User: The target is a CMP/dCMP-type deaminase domain-containing protein from Neisseriales.

Target sequence: MQTAPIQARRPPFNAQMMAGALKVASAIEALTQNNFTVVSVELNTPTRPTINIQTCGNCRRMVENGEAVYFSFGRDTYFGPYRQGQFELGGCRIVWTEMGN

Starting minibinder: SFGFSRNDWKVILKALKAIRESKRKKTDDRKKAIKELKKEAESAEARNALKAWENEGGDLKLSDVENQIEFAKEELAQ

Predicted complex (target, then binder):
């Protein structure tokens, strides 16, 4: 006798995770075509996954052109001040981190 | 300082506090406050950060907002 899943009355979280993974795969292909290097992926919010990329010259160019924005500013006790920029691609939030130096 | 003036850091701090209050109350009150604060910002970078927070401030974790508040306070203390 099979019991219903814990969340049978809502879309299963696994289906949302699958959809998020597919968005990420498509976004990584687009990032690759534009010469970005992916560092990590966060699927905690699968409706809008986060893809962390390596900082590059295109990141700054995008901010200068209004295609991306710096949205987070802080200080790491070991690495010093930092800022993070972001843009949207394929339903994913693309994030990079610039360390102070 | 990331190129922000003291005025811009004051605006940023006010915006972050509005985000914190919106998250504590689970409301969207930040949007109106941030829209008005954008008019006070001097640099394009500060205005762009505020624009991002107007739309996406609800997606930030409370702990991240609190860390940014402390950083802004440190910048203003110099």
């Amino acid at each position: 006798m099979q019991t219903a899943p814990i969340q049978a009355r809502r879309p299963p979280f696994n289906a949302q995770m699958m959809a998020g993974a597919l968005k990420v795969a498509s976004a990584i292909e687009a990032l690759t075509q534009n010469n970005f290097t992916v560092v990590s992926v966060e699927l905690n919010t699968p409706t809008r996954p986060t893809i962390n990329i390596q900082t590059c010259g295109n990141c700054r160019r995008m901010v200068e052109n209004g295609e991306a924005v710096y949205f987070s500013f802080g200080r790491d006790t070991y690495f010093g001040p930092y800022r993070q920029g972001q843009f949207e691609l394929g339903g994913c939030r693309i994030v990079w981190t610039e360390m102070g130096n | 300082s990331f190129g922000f003036s003291r005025n811009d850091w004051k605006v940023i701090l006010k915006a972050l506090k509005a985000i914190r209050e919106s998250k504590r109350k689970k409301t969207d009150d930040r949007k109106k406050a941030i829209k008005e604060l954008k008019k006070e910002a001097e640099s394009a970078e500060a205005r762009n950060a505020l624009k991002a927070w107007e739309n996406e401030g609800g997606d930030l974790k409370l702990s991240d907002v609190e860390n940014q508040i402390e950083f802004a306070k440190e910048e203003l203390a110099q």

Reply: All structures and binding effects here are model predictions, so experiments might show something different.

User: What is the verdict on F2Y+F71M in the binder?

Reply: Predicted to be detrimental. The binder's loop residue F2 rests against target F73, P81, Y82 and R83, while its F71, in helix 4, covers target F73, G74 and R75. Adding a hydroxyl to one ring and replacing the other with a flexible chain may disturb that packing, but the variant has no reliable pose to confirm it.

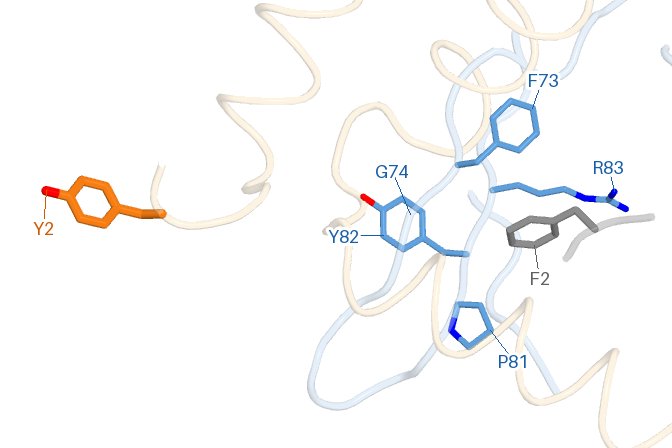
F2Y overlaid on the earlier pose, with the old side chain gray, the new one orange, and target residues including F73, P81 and Y82 blue. Dashes in these pictures mark polar contacts in a single prediction; the text follows the consensus of the predictions, so the two can differ.

User: Is binding preserved in the E70Q+F71V variant?

Reply: No, predicted binding is reduced. Binder E70 has no steady partner on the target, so the likelier cause is valine's shorter reach toward target F73, G74 and R75. The new contacts are uncertain, and neither substitution is tested alone.

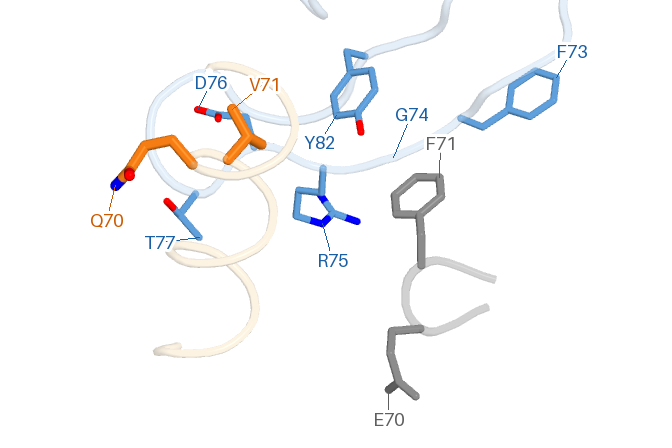
E70Q+F71V overlaid on the earlier pose, near target F73, G74 and R75.

User: Does F2N+A49L+Q68F weaken the interaction?

Reply: Yes, it is predicted to. Binder Q68 hydrogen-bonds to the backbone of target F73, which a phenylalanine side chain cannot do. The binder also loses its F2 ring and gains bulk at A49, which only grazes target Y70. Without a dependable pose, these effects can't be separated.

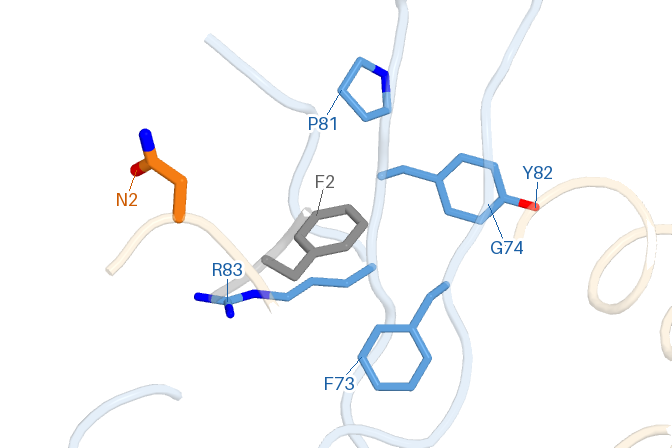
F2N overlaid on the earlier pose, beside target F73, P81, Y82 and R83.

User: What is the verdict on L60I+Q68D+F71L?

Reply: Detrimental, by the prediction. Binder L60 sits against target F71, while binder Q68 and F71 together cover target S72 through R75. Altered branching, a shorter charged side chain and a lost ring could each spoil the fit along this strand, though the new arrangement is unresolved.

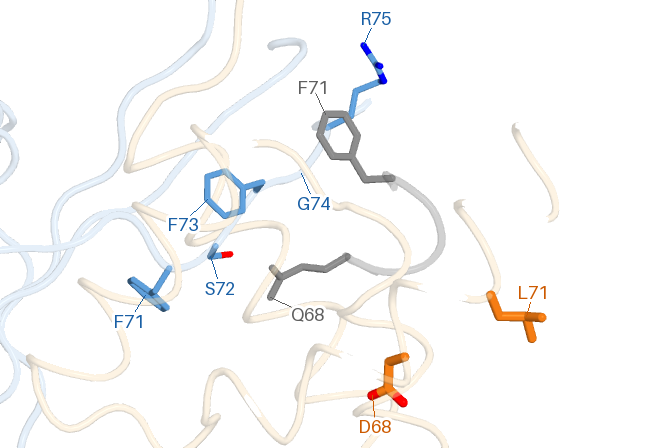
Q68D+F71L overlaid on the earlier pose, along target F71 through R75.

User: Does binding hold up with F2I+F71T?

Reply: No, it is expected to drop. Two binder rings that touch target F73 become smaller, beta-branched side chains, which plausibly cover less of it. The model cannot place this variant with confidence.

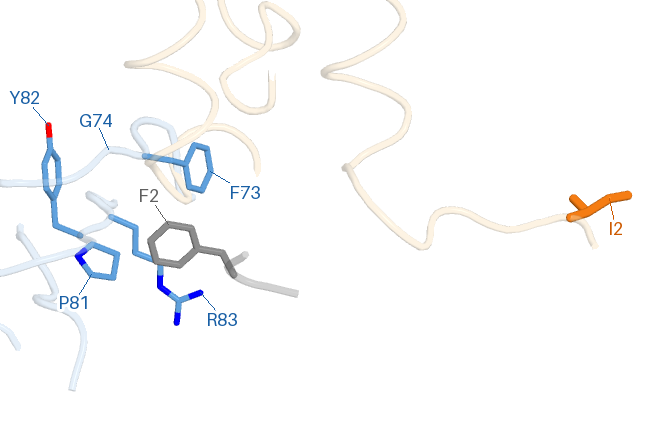
F2I overlaid on the earlier pose, near target F73, P81 and Y82.

User: Does F4V+W53D weaken the interaction?

Reply: Yes, the modelled interaction weakens. Binder W53, in helix 3, lies against target F71 and F73 and hydrogen-bonds to the target's F71 backbone. Binder F4 also touches target F73. No trustworthy pose emerges, but aspartate would probably sacrifice both roles of the tryptophan and put a charge against aromatic rings.

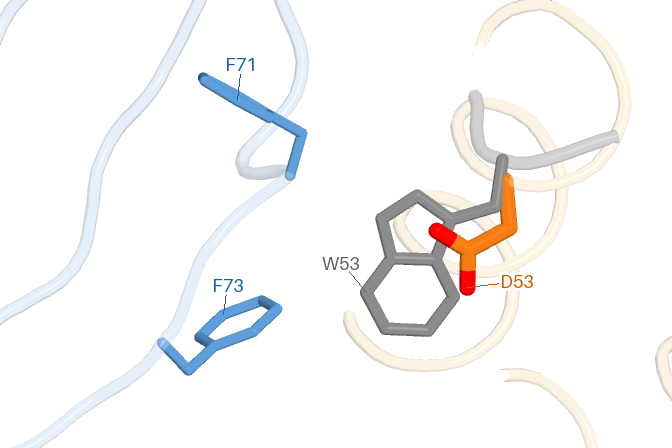
W53D overlaid on the earlier pose, beside target F71 and F73.

User: And the verdict on F2S+A49L?

Reply: About neutral in the prediction, so the starting design remains the running best. Binder S2 gives up the phenylalanine's contacts, and binder Q68 loses its hydrogen bond to the target backbone. However, binder L49 now reaches target F71 and F73. That new hydrophobic packing may offset the losses, and the F2 ring is evidently dispensable in this pairing.

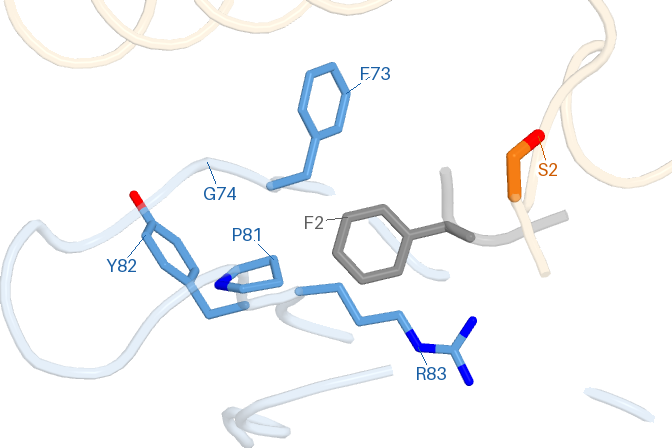
F2S with target F73, P81, Y82 and R83.

User: Is binding preserved with F4L+N48V?

Reply: No, computed binding is reduced. Binder F4 contacts target F73, and binder N48 contacts target V69. Hydrophobic replacements look reasonable for both partners, so the old contacts don't explain the result, and the new ones are uncertain.

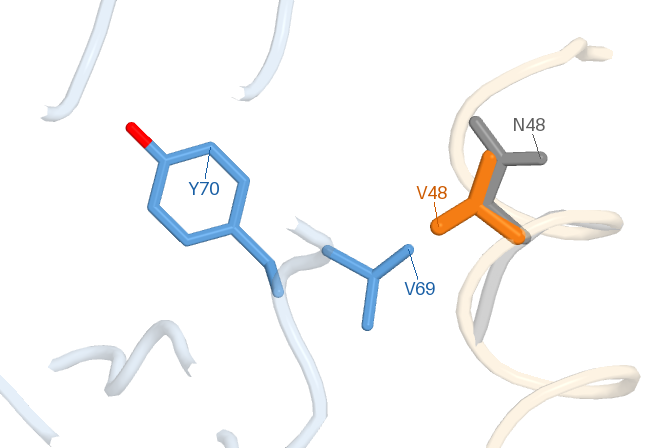
N48V overlaid on the earlier pose, next to target V69 and Y70.

User: Does F2R+A49F+F71N weaken the interaction?

Reply: Yes, according to the model, which finds no convincing pose. The binder loses two rings around target F73, may bring a positive charge near target R83, and must fit a large ring where A49 sits. Any of these could contribute.

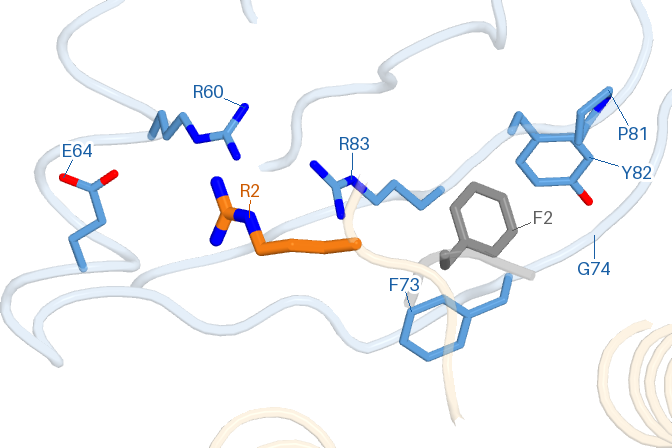
F2R overlaid on the earlier pose, with target residues including F73, Y82 and R83.

User: What is the verdict on F4K+A52L?

Reply: Predicted to be strongly beneficial, and this becomes the running best. Binder A52 only brushes target V69, whereas L52 extends from helix 3 to target V69, F71 and Q86, apparently filling unused space. Binder K4 keeps the contact with target F73, presumably through its long hydrocarbon stem.

Elsewhere, binder E45 gains packing against target Y70 and a salt bridge to target R83, while binder D59 loses its bridge to target R48. The leucine is an appealing explanation, but this step doesn't isolate it.

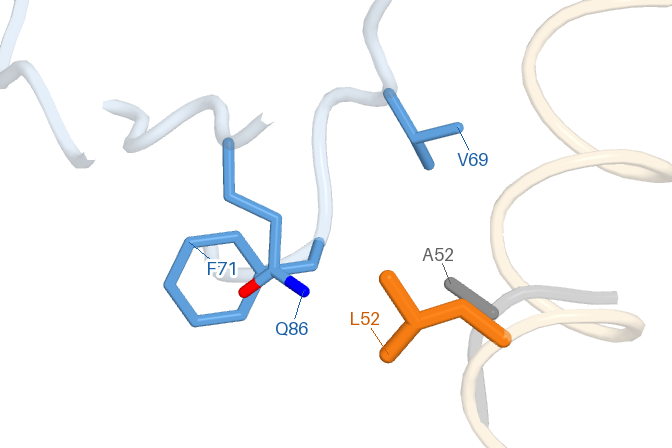
A52L with target V69, F71 and Q86.

User: On that background, is binding preserved with L52P+F71Y+E75I?

Reply: No, it is predicted to fall. Binder P52 retains only target V69 of the leucine's partners, and proline tends to distort helices. Binder I75 forfeits the glutamate's salt bridge to target R75, and binder Y71 keeps most of the ring's contacts but misses target P81. Binder E45 also disengages, although binder A49 picks up target F73.

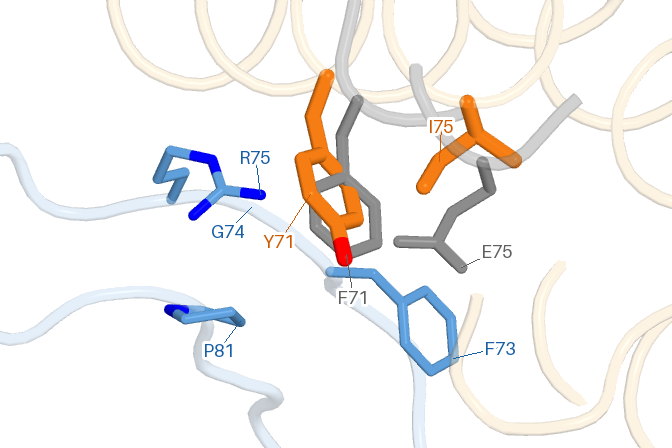
F71Y+E75I with target F73, G74, R75 and P81.

User: Does R30Y+Q68N weaken the interaction?

Reply: Yes, the predicted weakening is large. In the running best, binder R30 lies in helix 2 without a steady target contact, and binder Q68 leans on target S72. The variant can't be placed reliably, and those contacts don't explain so large a loss.

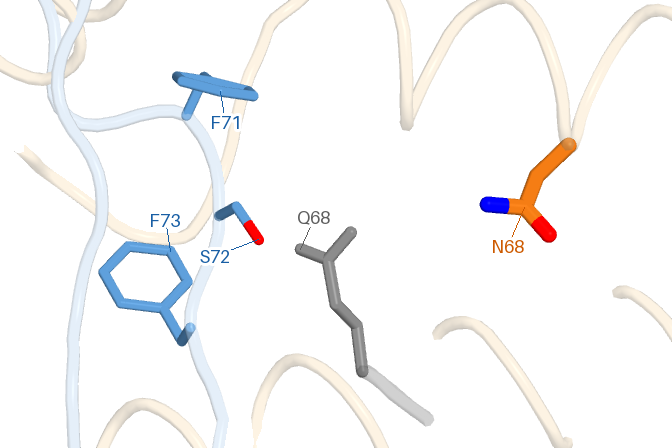
Q68N overlaid on the earlier pose, near target F71, S72 and F73.

User: What is the verdict on L52M+F71W+E74D?

Reply: Strongly detrimental in the model, with no dependable pose. Methionine may fit target V69 and F71 less snugly than leucine, and tryptophan needs more room than phenylalanine. Shortening binder E74 could also strain its salt bridge with target R75, even though the charge is kept.

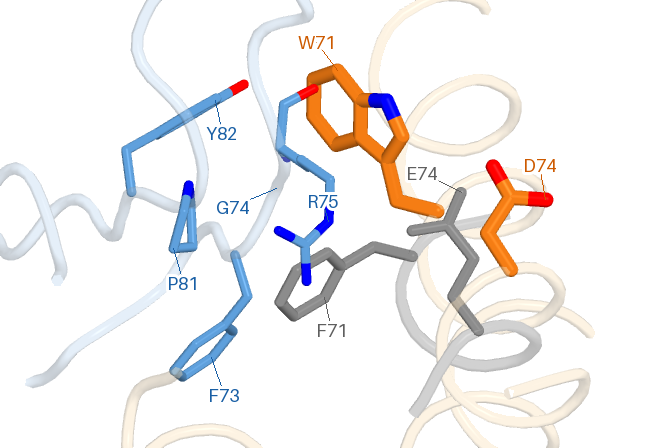
F71W+E74D with target F73, G74, R75 and P81.

User: Is binding preserved in the F2L+E45W variant?

Reply: No, it is expected to fall sharply. Tryptophan cannot reproduce the salt bridge from binder E45 to target R83 and might crowd target Y70. Leucine also removes the binder's flat ring beside target P81 and Y82. These are inferences from the old contacts, since the new pose is unclear.

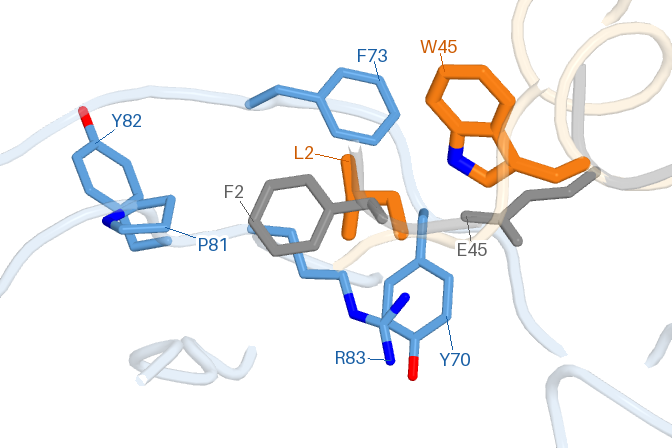
F2L+E45W overlaid on the earlier pose, near target Y70, F73, Y82 and R83.

User: Does N48E+Q68R+F71Y weaken the interaction?

Reply: Yes, severely, in the prediction. The binder gains charges at positions facing the uncharged target V69 and S72, plus a hydroxyl on its ring beside target F73. Burying such groups can be costly, though there is no reliable structure to show that happening.

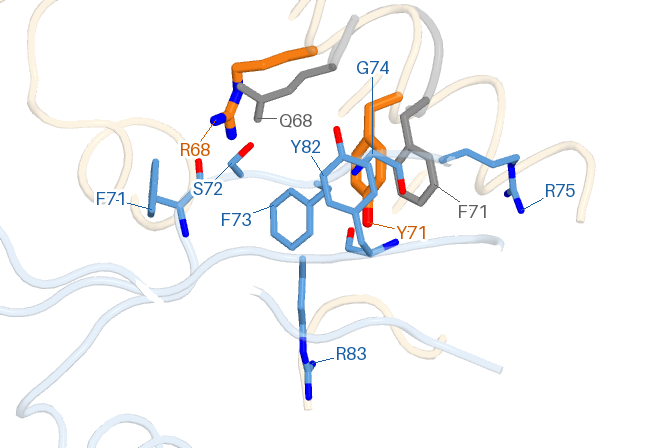
Q68R+F71Y overlaid on the earlier pose, along target F71 through R75.

User: What is the verdict on D29A+A49T+Q68N?

Reply: Strongly beneficial by the prediction, so these join F4K+A52L in the running best. Where binder A49 only skims target V69 and Y70, T49 hydrogen-bonds to the target's Y70 backbone. Binder N68 goes beyond the glutamine's contact with target S72, packing against both S72 and F73 and hydrogen-bonding to S72 and the F73 backbone. Short polar side chains seem to suit this strand's available backbone groups.

Binder position 29 has no steady target contact before or after, and binder E45 trades its bridge to target R83 for contact with target V63. Q68N also appears in the much poorer R30Y+Q68N variant, so the gain belongs to the combination.

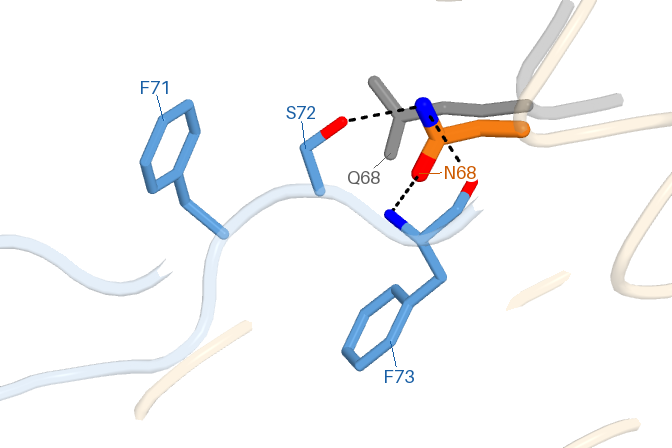
Q68N with target F71, S72 and F73.

User: From there, is binding preserved with L52Y+D59Y+F71W?

Reply: No, computed binding is greatly reduced. Binder Y52 and W71 keep their predecessors' partners, and Y52 even adds a hydrogen bond to target Q86. Binder Y59 just grazes target R48, where D59 has no steady contact. Meanwhile, binder N48 loses target V69, and binder E56 loses its hydrogen bond to target Q86. The larger rings may displace their neighbors, but the contacts only partly explain the drop.

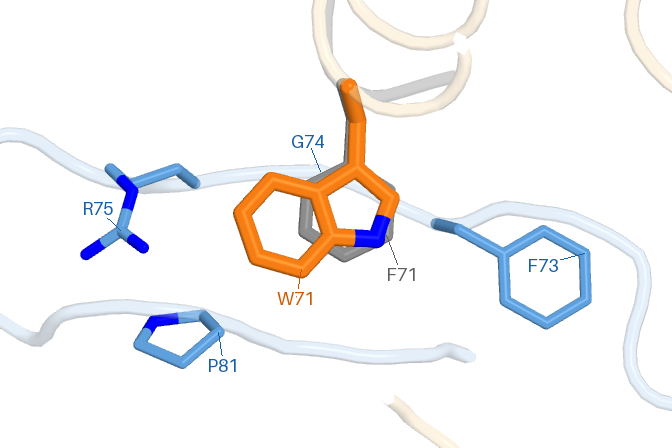
F71W with target F73, G74, R75 and P81.

User: Does E45Q+E56D+F71I weaken the interaction?

Reply: Yes, a large loss is predicted. Binder E56 reaches target R48 and Q86, which aspartate may be too short to do. Isoleucine removes the binder's ring beside target F73 and P81, and E45Q neutralizes a side chain lying against target V63 and Y70. The new pose is too uncertain to tell which matters most.

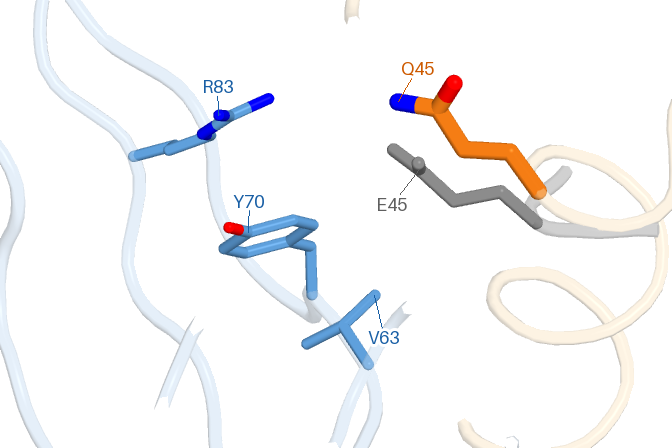
E45Q overlaid on the earlier pose, near target V63, Y70 and R83.

User: Which design is best overall, and what does this target want from a binder?

Reply: The best carries F4K+D29A+A49T+A52L+Q68N. It is predicted to bind far better than the start, with a confidently modelled interface.

Its sequence: SFGKSRNDWKVILKALKAIRESKRKKTDARKKAIKELKKEAESAEARNTLKLWENEGGDLKLSDVENNIEFAKEELAQ

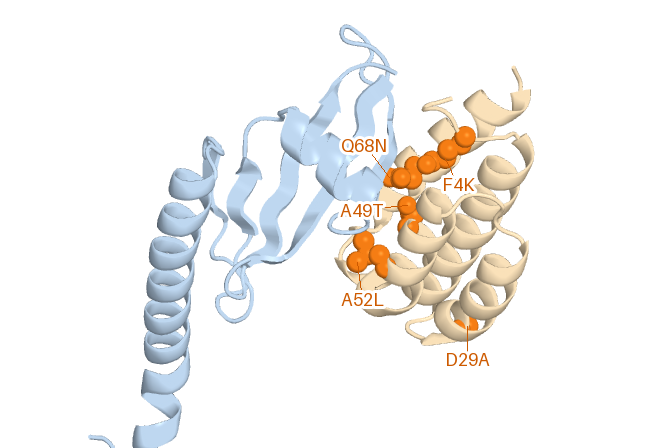
The final complex, with the target pale blue, the binder pale orange, and side chains that differ from the start as orange spheres.

The predictions favor hydrophobic cover along the target strand from V69 to R75. Binder F2, K4, W9, W53 and F71 surround target F73, while binder L52, W53 and L60 cover target F71. Leucine at binder position 52 and phenylalanine at 71 are the preferred choices: every variant replacing either fares worse, though always alongside other substitutions.

They also favor hydrogen bonds to that strand's backbone, from the binder's W53 and the short polar T49 and N68. Around this core, glutamates supply salt bridges, from binder E56 to target R48 and from binder E74 and E75 to target R75.

The predictions disfavor combinations that strip aromatic packing without adding contact elsewhere, put proline or a bulky ring at binder position 52, introduce charge at binder positions 48, 53 or 68, or shorten the bridging glutamates.